The target is an anti-sigma factor antagonist from Planctomycetota.

Target sequence: MVVLELSGDIDLHRSVDLRSSLLETLGEQPAVTVINMREVGFMDSSGLATLVEAMQLSRRYGGQLKLVGISRRVRSIFEISRLDKIFQIYDNEAEALSG

Starting minibinder: SSLAEEFEKYLGEAFAILFSDPEIDPDSPEFKAFLDALVNLNRGIFEVIEAAKKKGKKPSAEDFAGLLPEELENFMKAANALLKKVLEEREANQ

The predicted pose of the binder on its target:
Amino acid sequence: MVVLELSGDIDLHRSVDLRSSLLETLGEQPAVTVINMREVGFMDSSGLATLVEAMQLSRRYGGQLKLVGISRRVRSIFEISRLDKIFQIYDNEAEALSG
Amino acid sequence: SSLAEEFEKYLGEAFAILFSDPEIDPDSPEFKAFLDALVNLNRGIFEVIEAAKKKGKKPSAEDFAGLLPEELENFMKAANALLKKVLEEREANQ
């Protein structure tokens, strides 16, 4: 299991670094990748698309991508875009590990 | 208008399509194709930005249109196919 910690507002420029970190991590093909979003206040469409790419890459090698700590505000963005239906979203790492 | 702002506009419009119809089936081939096209466009945007950083230049909105024409066209086709599928299903259910 690998945990990535995100913080702040994720816009296009911040998504560049996020994408680089995700590609490096997923290149090692961990069985479970947890993205901790507890410190994320906002995420725009580029950040959302980057998470979709990461989920697709994980599925390609049979891994799982799990999101934890999503604020109510960020959760609403996922629900509005229907992305909540394709991601595994949990309140915390303990829940993500038991699912 | 910065390149980043133009890309945010295109990606935002993609998510507005998803938001406009709560009946979209996330397991449908059309939805999956739309997500694939979105990811490909997003990847192209990052490649353009990274190339511009290496040159020490800020690419213009005019460069955007010339750099990702296939990705933009494929995105628009996939978005239109998804919308057509949703509209056909709504009419069939009446």
């Amino acid at each position: 299991m690998v945990v990535l910690e995100l913080s702040g507002d994720i816009d296009l420029h911040r998504s560049v670094d996020l994408r680089s970190s995700l590609l490096e991590t997923l290149g090692e093909q961990p069985a479970v990748t947890v993205i901790n979003m507890r410190e994320v206040g906002f995420m725009d469409s580029s950040g959302l698309a980057t998470l979709v790419e990461a989920m697709q890459l994980s599925r390609r090698y049979g891994g799982q991508l799990k999101l934890v700590g999503i604020s109510r505000r960020v959760r609403s963005i996922f629900e509005i875009s229907r992305l909540d239906k394709i991601f595994q979203i949990y309140d915390n790492e303990a829940e993500a590990l038991s699912g | 208008s910065s390149l980043a702002e133009e890309f945010e506009k295109y990606l935002g419009e993609a998510f507005a399509i998803l938001f406009s119809d709560p009946e979209i089936d996330p397991d449908s081939p059309e939805f999956k194709a739309f997500l694939d096209a979105l990811v490909n466009l997003n990847r192209g945007i990052f490649e353009v930005i990274e190339a511009a950083k290496k040159k020490g230049k800020k690419p213009s909105a005019e460069d955007f249109a010339g750099l990702l024409p296939e990705e933009l066209e494929n995105f628009m086709k996939a978005a239109n196919a998804l919308l057509k599928k949703v509209l056909e299903e709504r009419e069939a259910n009446q």

Every structure and outcome here is a computational prediction, and none comes from an assay.

## Trial 1: E8Y+L11Y

We began with E8Y+L11Y, which put two tyrosines into the binder's first helix. The starting design could not be placed reliably on the target, so neither old residue had known partners. So, the variant versus the parent sequence, meaning the best design up to that point: they were predicted to bind about the same. The variant's placement was just as uncertain, and the starting design stayed on as parent.

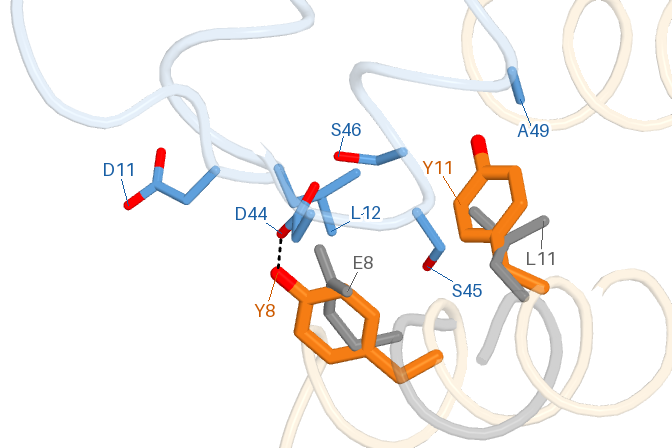
E8Y+L11Y with target D11, L12, D44, S45, S46 and A49, showing old side chains in gray, new ones in orange and target residues in blue. Dashes in these pictures mark polar contacts in a single prediction; only those that persist from model to model count as bonds in the text.

## Trial 2: I24L+F31W

I24L+F31W rearranged a branched side chain in a binder loop and enlarged an aromatic ring in the second helix. Neither site had contacts we could trust. The predicted effect on binding was unfavorable. With no dependable model of the complex, we could not assign the loss to either change, and both were dropped.

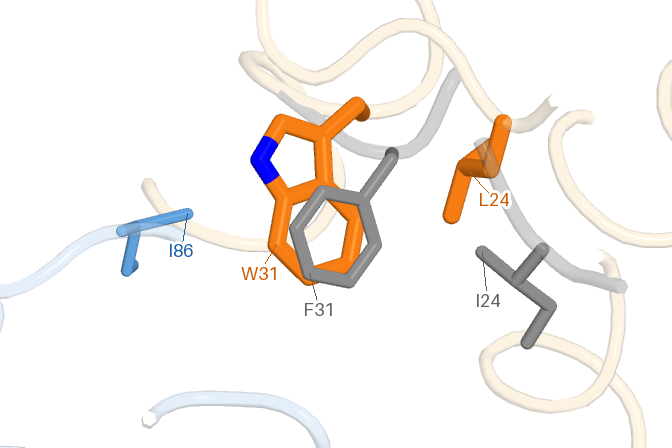
I24L+F31W, shown with target I86.

## Trial 3: V39Y+F46T

Next came V39Y+F46T, adding a ring at one point on the binder's second helix and removing one at another. What the old residues touched was unknown. The pair left the binder's predicted hold on the target looser than that of the parent sequence. The binding geometry remained unresolved, so no contact explained the decline.

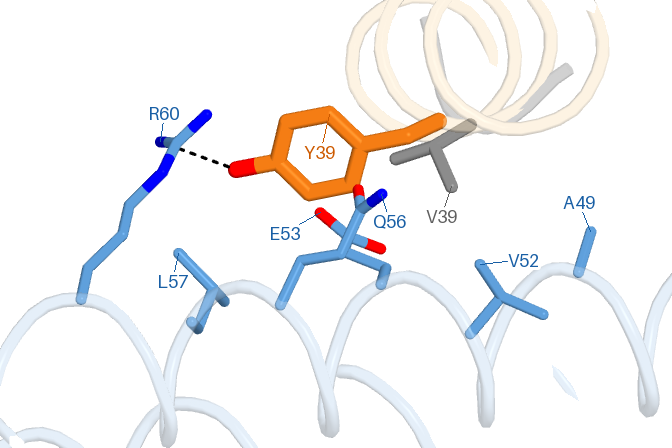
V39Y with target A49, V52, E53, Q56, L57 and R60.

## Trial 4: F19Y

F19Y added a hydroxyl to a ring in the binder's first helix, where the phenylalanine had no established partner. Predicted affinity showed no real departure from the parent sequence. This time a contact did emerge, with Y19 resting against target I80. It brought no clear advantage, however, and the tyrosine was not kept.

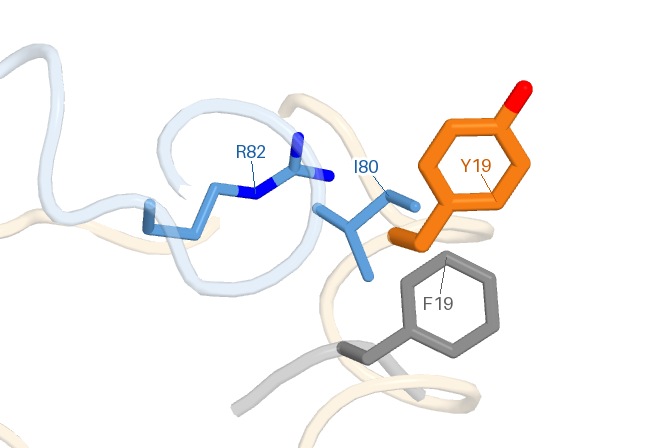
F19Y with target I80 and R82.

## Trial 5: F46D

F46D replaced a large hydrophobic residue in the binder's second helix, its partners still undefined, with a short acid. So, this variant versus the parent sequence: the variant was predicted to bind more weakly. It found no settled position on the target. Aspartate is costly to bury and forms helices poorly, and either property might have contributed.

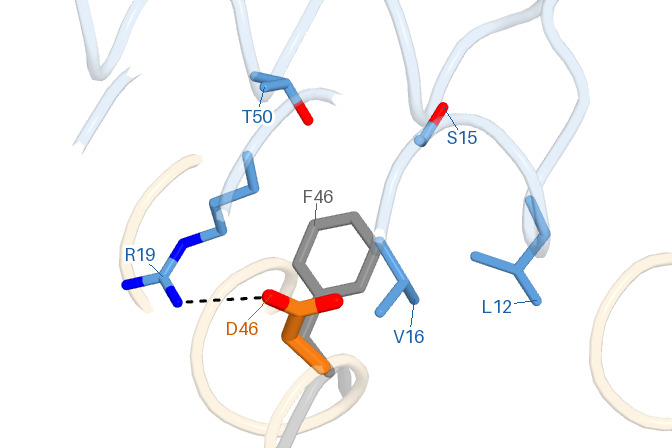
F46D with target L12, S15, V16, R19 and T50.

## Trial 6: L18N+F19M+N42L

L18N+F19M+N42L made one site in the binder's first helix polar, gave its neighbor a flexible chain, and made a site in the second helix hydrophobic. None of the original residues had a reliable contact. The computed effect on binding was unfavorable. The variant could not be positioned with confidence either, and the three changes were discarded without our learning which mattered.

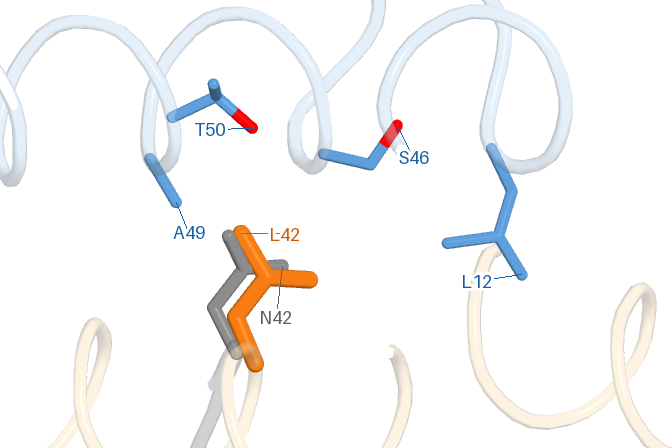
N42L with target L12, S46, A49 and T50.

## Trial 7: L35F+F46Y

L35F+F46Y enlarged two side chains on the binder's second helix, again at sites with no known target neighbors. Together they loosened the modelled hold relative to the parent sequence. The extra bulk produced no convincing arrangement of the two proteins, and the cause of the loss stayed open.

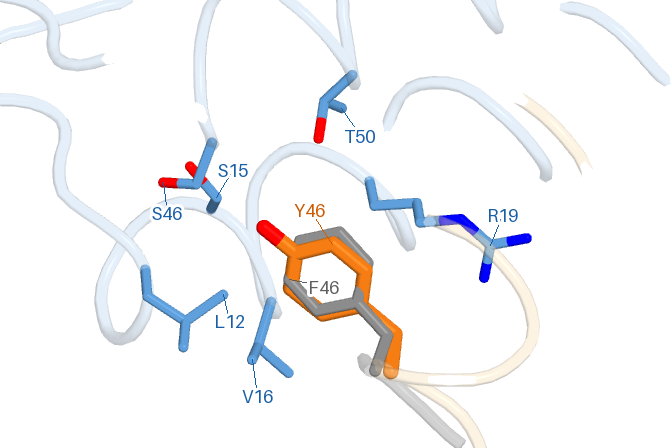
F46Y with target L12, S15, V16, R19, S46 and T50.

## Trial 8: F19Y+D36E+N42D

F19Y+D36E+N42D revisited the tyrosine in the binder's first helix, while lengthening one acid and introducing another in the second. The old residues' contacts were undetermined. Predicted affinity declined from the parent sequence, and the variant had no trustworthy placement. Since F19Y alone had been about neutral, the acidic changes were the likelier culprits, singly or in combination with it.

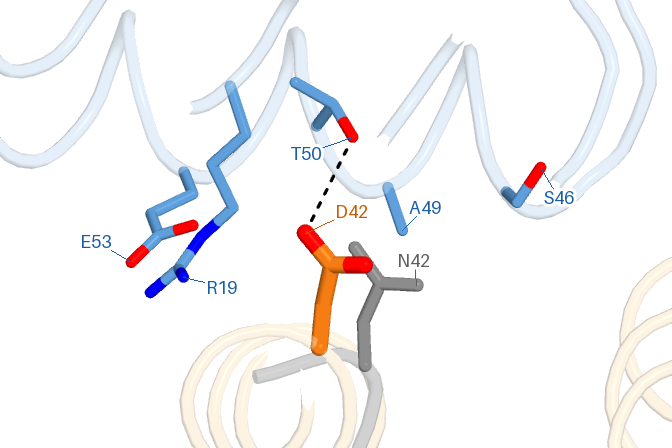
N42D with target R19, S46, A49, T50 and E53.

## Trial 9: N42R

N42R put a long, positive side chain on the binder's second helix, replacing a small amide with no assigned partner. Set against the parent sequence, the variant was expected to bind more weakly. There were no dependable contacts to say why. Leucine, aspartate and arginine here had now all appeared in poorer designs, although only arginine had been tried alone.

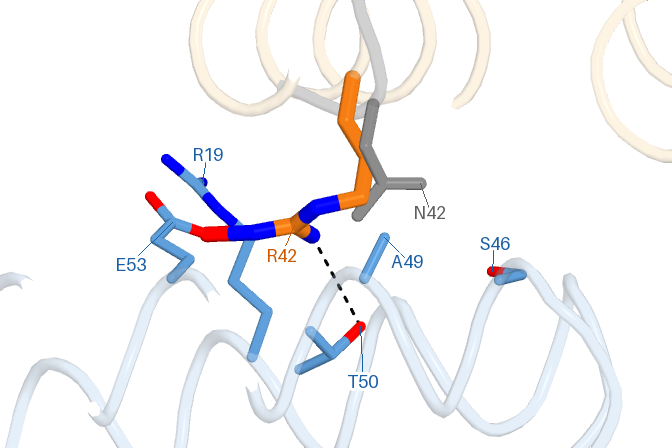
N42R with target R19, S46, A49, T50 and E53.

## Trial 10: F15L+R43Y

F15L+R43Y removed a ring from the binder's first helix and exchanged a positive charge for a ring in the second. We could not say what either old residue touched. The pair's predicted effect on binding was unfavorable. The complex remained too uncertain to interpret, and the parent sequence stood.

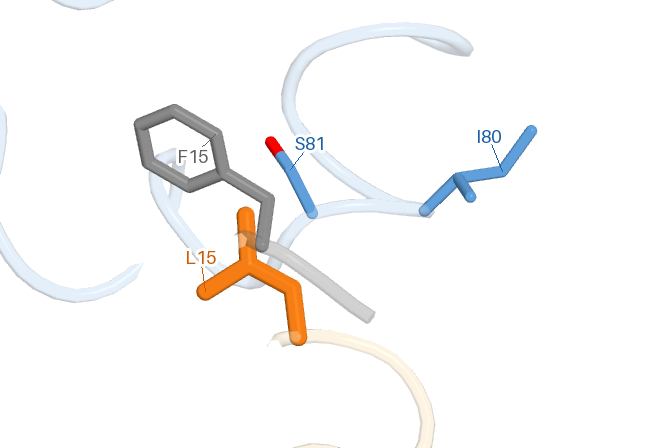
F15L with target I80 and S81, with the old binder laid onto the new pose.

## Trial 11: F15L+P22G

F15L+P22G combined the same leucine with a swap of rigid proline for flexible glycine in the binder's loop. Both sites lacked defined contacts beforehand. The changes left the predicted hold about as it was, with the placement still in doubt, and neither was retained. The contrast with the previous trial hinted that R43Y had done the harm there, though glycine could also have offset a cost of F15L here.

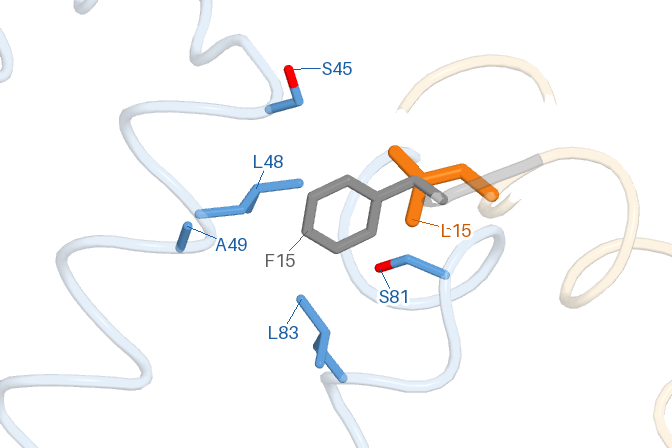
F15L with target S45, L48, A49, S81 and L83.

## Trial 12: E8D+E50L+K53R

E8D+E50L+K53R shortened an acid in the binder's first helix and, in the second, replaced an acid with leucine and a lysine with arginine. As before, the old residues had no identifiable partners. Predicted affinity improved over the parent sequence, and all three changes were carried forward.

We now had an interface to read. Binder D8 formed hydrogen bonds with target S45 and the backbone of target S46, despite lying near the like charge of target D44. Binder L50 leaned on target V16, while binder R53 made a salt bridge with target D17 and a hydrogen bond to the backbone of target H13. Leucine suits a hydrophobic neighbor better than glutamate does, and arginine can engage several acceptors at once. These contacts plausibly anchored the two helices together, but no change could be credited alone.

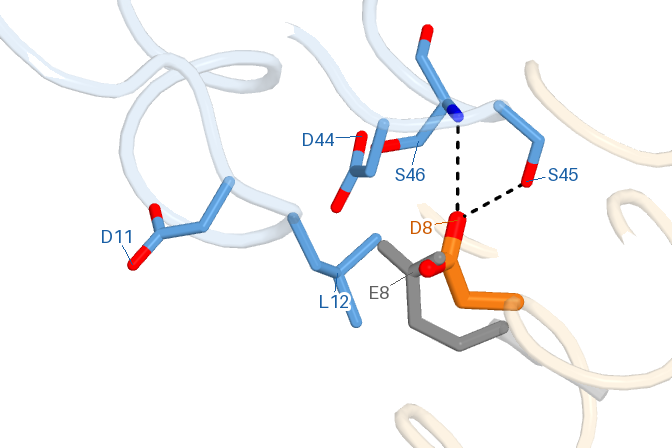
E8D with target D11, L12, D44, S45 and S46.

## Trial 13: F46N

F46N placed a small amide on the binder's second helix, where the ring had been touching target L12, S15, V16, R19 and S46. So, the variant versus the new parent sequence: they were predicted to bind about equally. N46 reached only target V16 and R19. Apparently the ring's wider coverage added little on balance, perhaps because much of this patch is polar. Phenylalanine stayed in the parent.

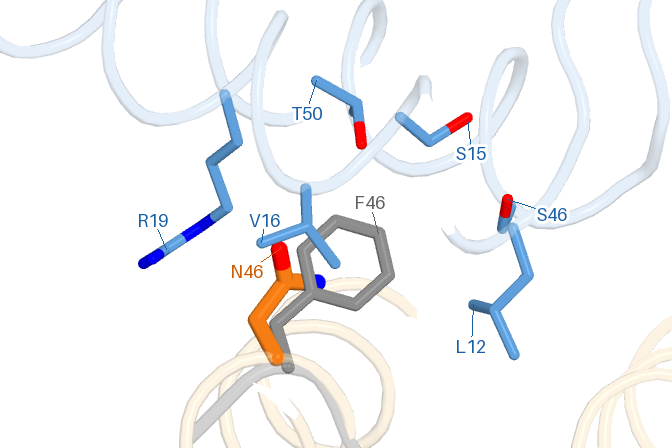
F46N with target L12, S15, V16, R19, S46 and T50.

## Trial 14: F19S

F19S cut back a ring in the binder's first helix that had lain against target I80, S81 and R82. The predicted effect on binding was favorable, and serine joined the parent sequence.

The backbone of binder S19 now made a hydrogen bond to target R82, as did that of binder L18. In the adjoining loop, binder P22 gained a backbone hydrogen bond to target K85, and binder I24 came against target R82. Removing the ring probably let the main chain approach this target loop more closely. That reading also fits the lack of benefit from tyrosine, which had kept the bulk.

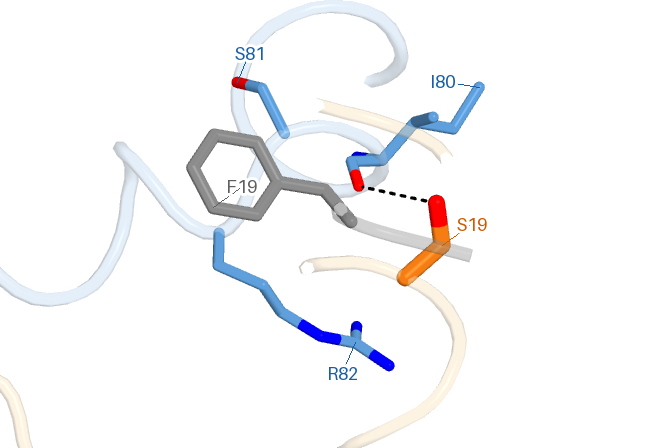
F19S with target I80, S81 and R82.

## Trial 15: P26Y+F46L

P26Y+F46L altered a proline in the binder's loop, which touched target K85, and the second-helix phenylalanine covering target L12, S15, V16, R19 and S46. The pair tightened the predicted hold relative to the parent sequence, and both changes were kept.

Y26 lay against target K85 and I86 and formed a hydrogen bond to the backbone of target R82, while L46 retained target S15, V16 and R19. Elsewhere, binder D21 gained a backbone hydrogen bond to target R82, binder N42 bonded to target S46, and binder R43 met target R19. Binder P22 and I24 lost target K85, and binder I45 lost target L12. Tyrosine offers both a broad surface and a hydroxyl, making it an attractive explanation, but its contribution was never separated from the leucine's.

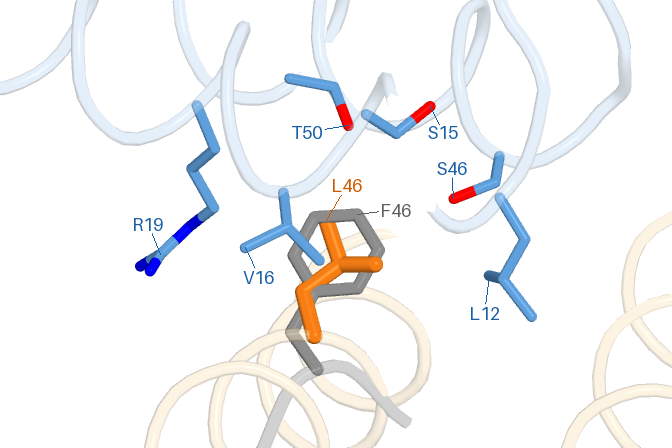
F46L with target L12, S15, V16, R19, S46 and T50.

## Trial 16: L3V

L3V shortened a residue near the start of the binder's first helix that made no consistent contact with the target. Computed affinity did not depart appreciably from the parent sequence. Valine also stayed clear of the target, which probably explains the indifference, although binder I24 lost touch with target R82. The change was set aside.

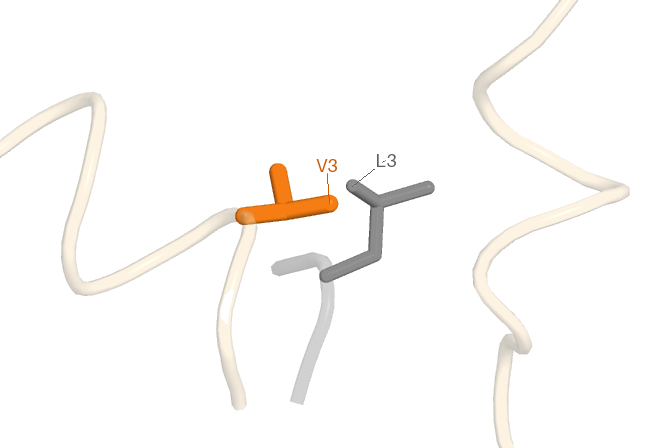
L3V, with no target residue close enough to be drawn.

## Trial 17: L35F+L50I

L35F+L50I changed two leucines on the binder's second helix, the first touching target V52 and I86 and the second target V16. Compared with the parent sequence, the variant was predicted to bind more weakly.

F35 kept its neighbors and added target L83, I50 still met target V16, and binder I45 regained target L12. However, binder E47 lost its salt bridge with target R19, and binder D21 and I24 both lost target R82. The larger ring or the differently branched isoleucine may have shifted the binder, trading useful contacts for extra hydrophobic ones. Both leucines stayed.

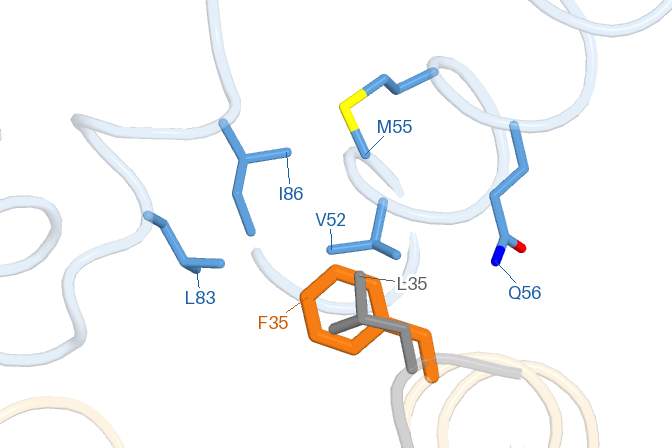
L35F with target V52, M55, Q56, L83 and I86.

## Trial 18: D21M+L46N+S60T

D21M+L46N+S60T involved three binder sites. The backbone of D21, in a loop, bonded to target R82; L46, in the second helix, touched target S15, V16 and R19; and S60, in another loop, had no lasting contact. The predicted effect on binding was essentially null.

M21 preserved the backbone bond, which needs no particular side chain, N46 kept target V16 and R19, and T60 remained away from the interface. The hydrogen bond from binder N42 to target S46 disappeared, as did the salt bridge from binder E47 to target R19. The contacts did not explain why these losses cost so little. None of the changes was adopted.

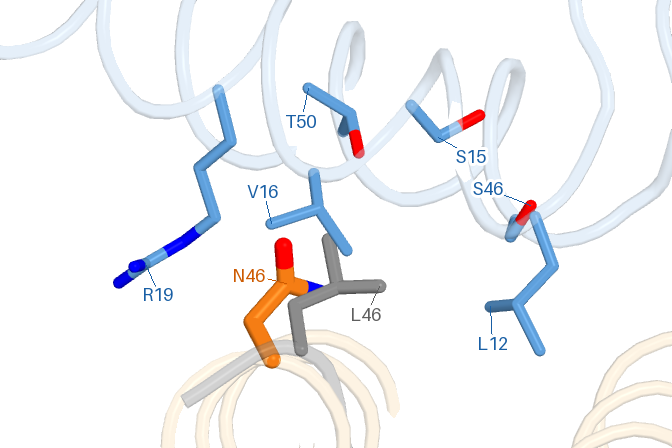
L46N with target L12, S15, V16, R19, S46 and T50.

## Trial 19: P22G+L38V

P22G+L38V changed a proline in the binder's loop, whose backbone bonded to target R82, and a second-helix leucine resting on target A49. The pair left the modelled hold tighter than that of the parent sequence, and both changes were carried forward.

G22 and V38 kept those same contacts, so the differences lay elsewhere. Binder F15 gave up target S81 and reached target A49, while binder L18 picked up target S81. Binder D8 lost a hydrogen bond to target S45 and regained one to the backbone of target S46, and binder D21 lost its bond to target R82. A freer loop and a smaller side chain may have let the first helix settle differently. Neither change was tested alone, and P22G had shown no benefit alongside F15L in the starting design.

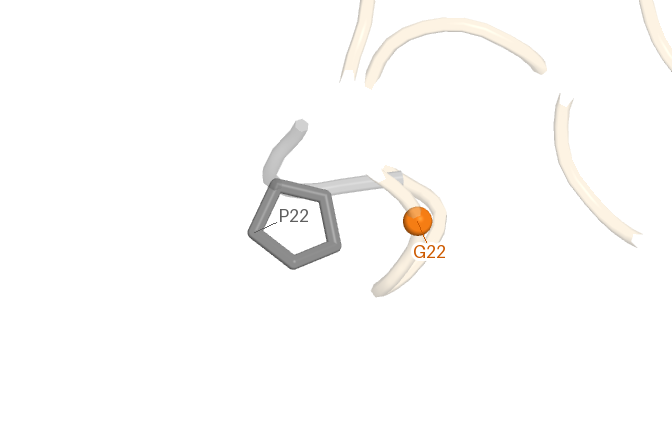
P22G, with the old binder laid onto the new pose and no target residue close enough to be drawn.

## What the target wants

That last variant was the best overall. It carried E8D+F19S+P22G+P26Y+L38V+F46L+E50L+K53R, had a confidently modelled interface, and was predicted to bind far better than the starting design.

Final minibinder: SSLAEEFDKYLGEAFAILSSDGEIDYDSPEFKAFLDAVVNLNRGILEVILAARKKGKKPSAEDFAGLLPEELENFMKAANALLKKVLEEREANQ

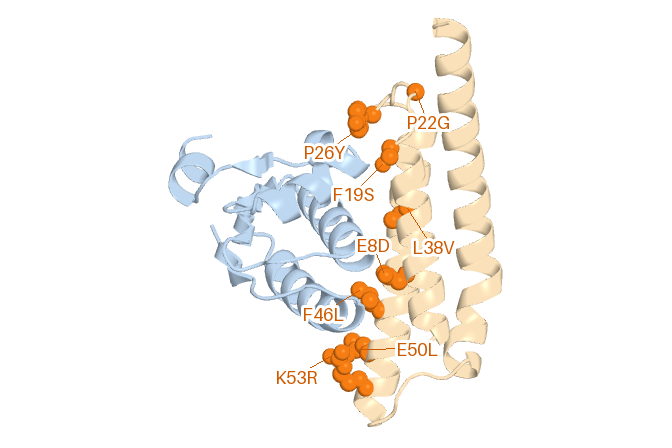
The whole final complex, with the target in pale blue, the binder in pale orange and side chains that differ from the start as orange spheres.

The predictions favor a hydrophobic center, with binder F15 against target S45, L48, A49 and L83, binder F31 against target I86, and binder L35, V38 and V39 covering target A49 and V52. Polar partners border it: binder D8 bonds to the backbone of target S46, binder N42 to target S46 and T50, and binder D36 to target Q56.

Along the target helix bearing V16, they favor aliphatic side chains at binder positions 46, 49 and 50, though position 46 also tolerated asparagine. Complementary charges flank these, with binder R53 facing target D17 and binder E47 facing target R19.

Around target R82, they favor close approach by the binder's main chain. That means a small serine at binder position 19, which finally bonded to the backbone of target I80, and backbone hydrogen bonds to target R82 from binder L18, S20 and G22. Binder Y26 extends this patch to target K85 and I86.

They argue against a ring at binder position 19 and, on the weaker evidence of poorly placed models, arginine at 42 or aspartate at 46. They also disfavor L35F combined with L50I, where added hydrophobic contact came with weaker predicted binding.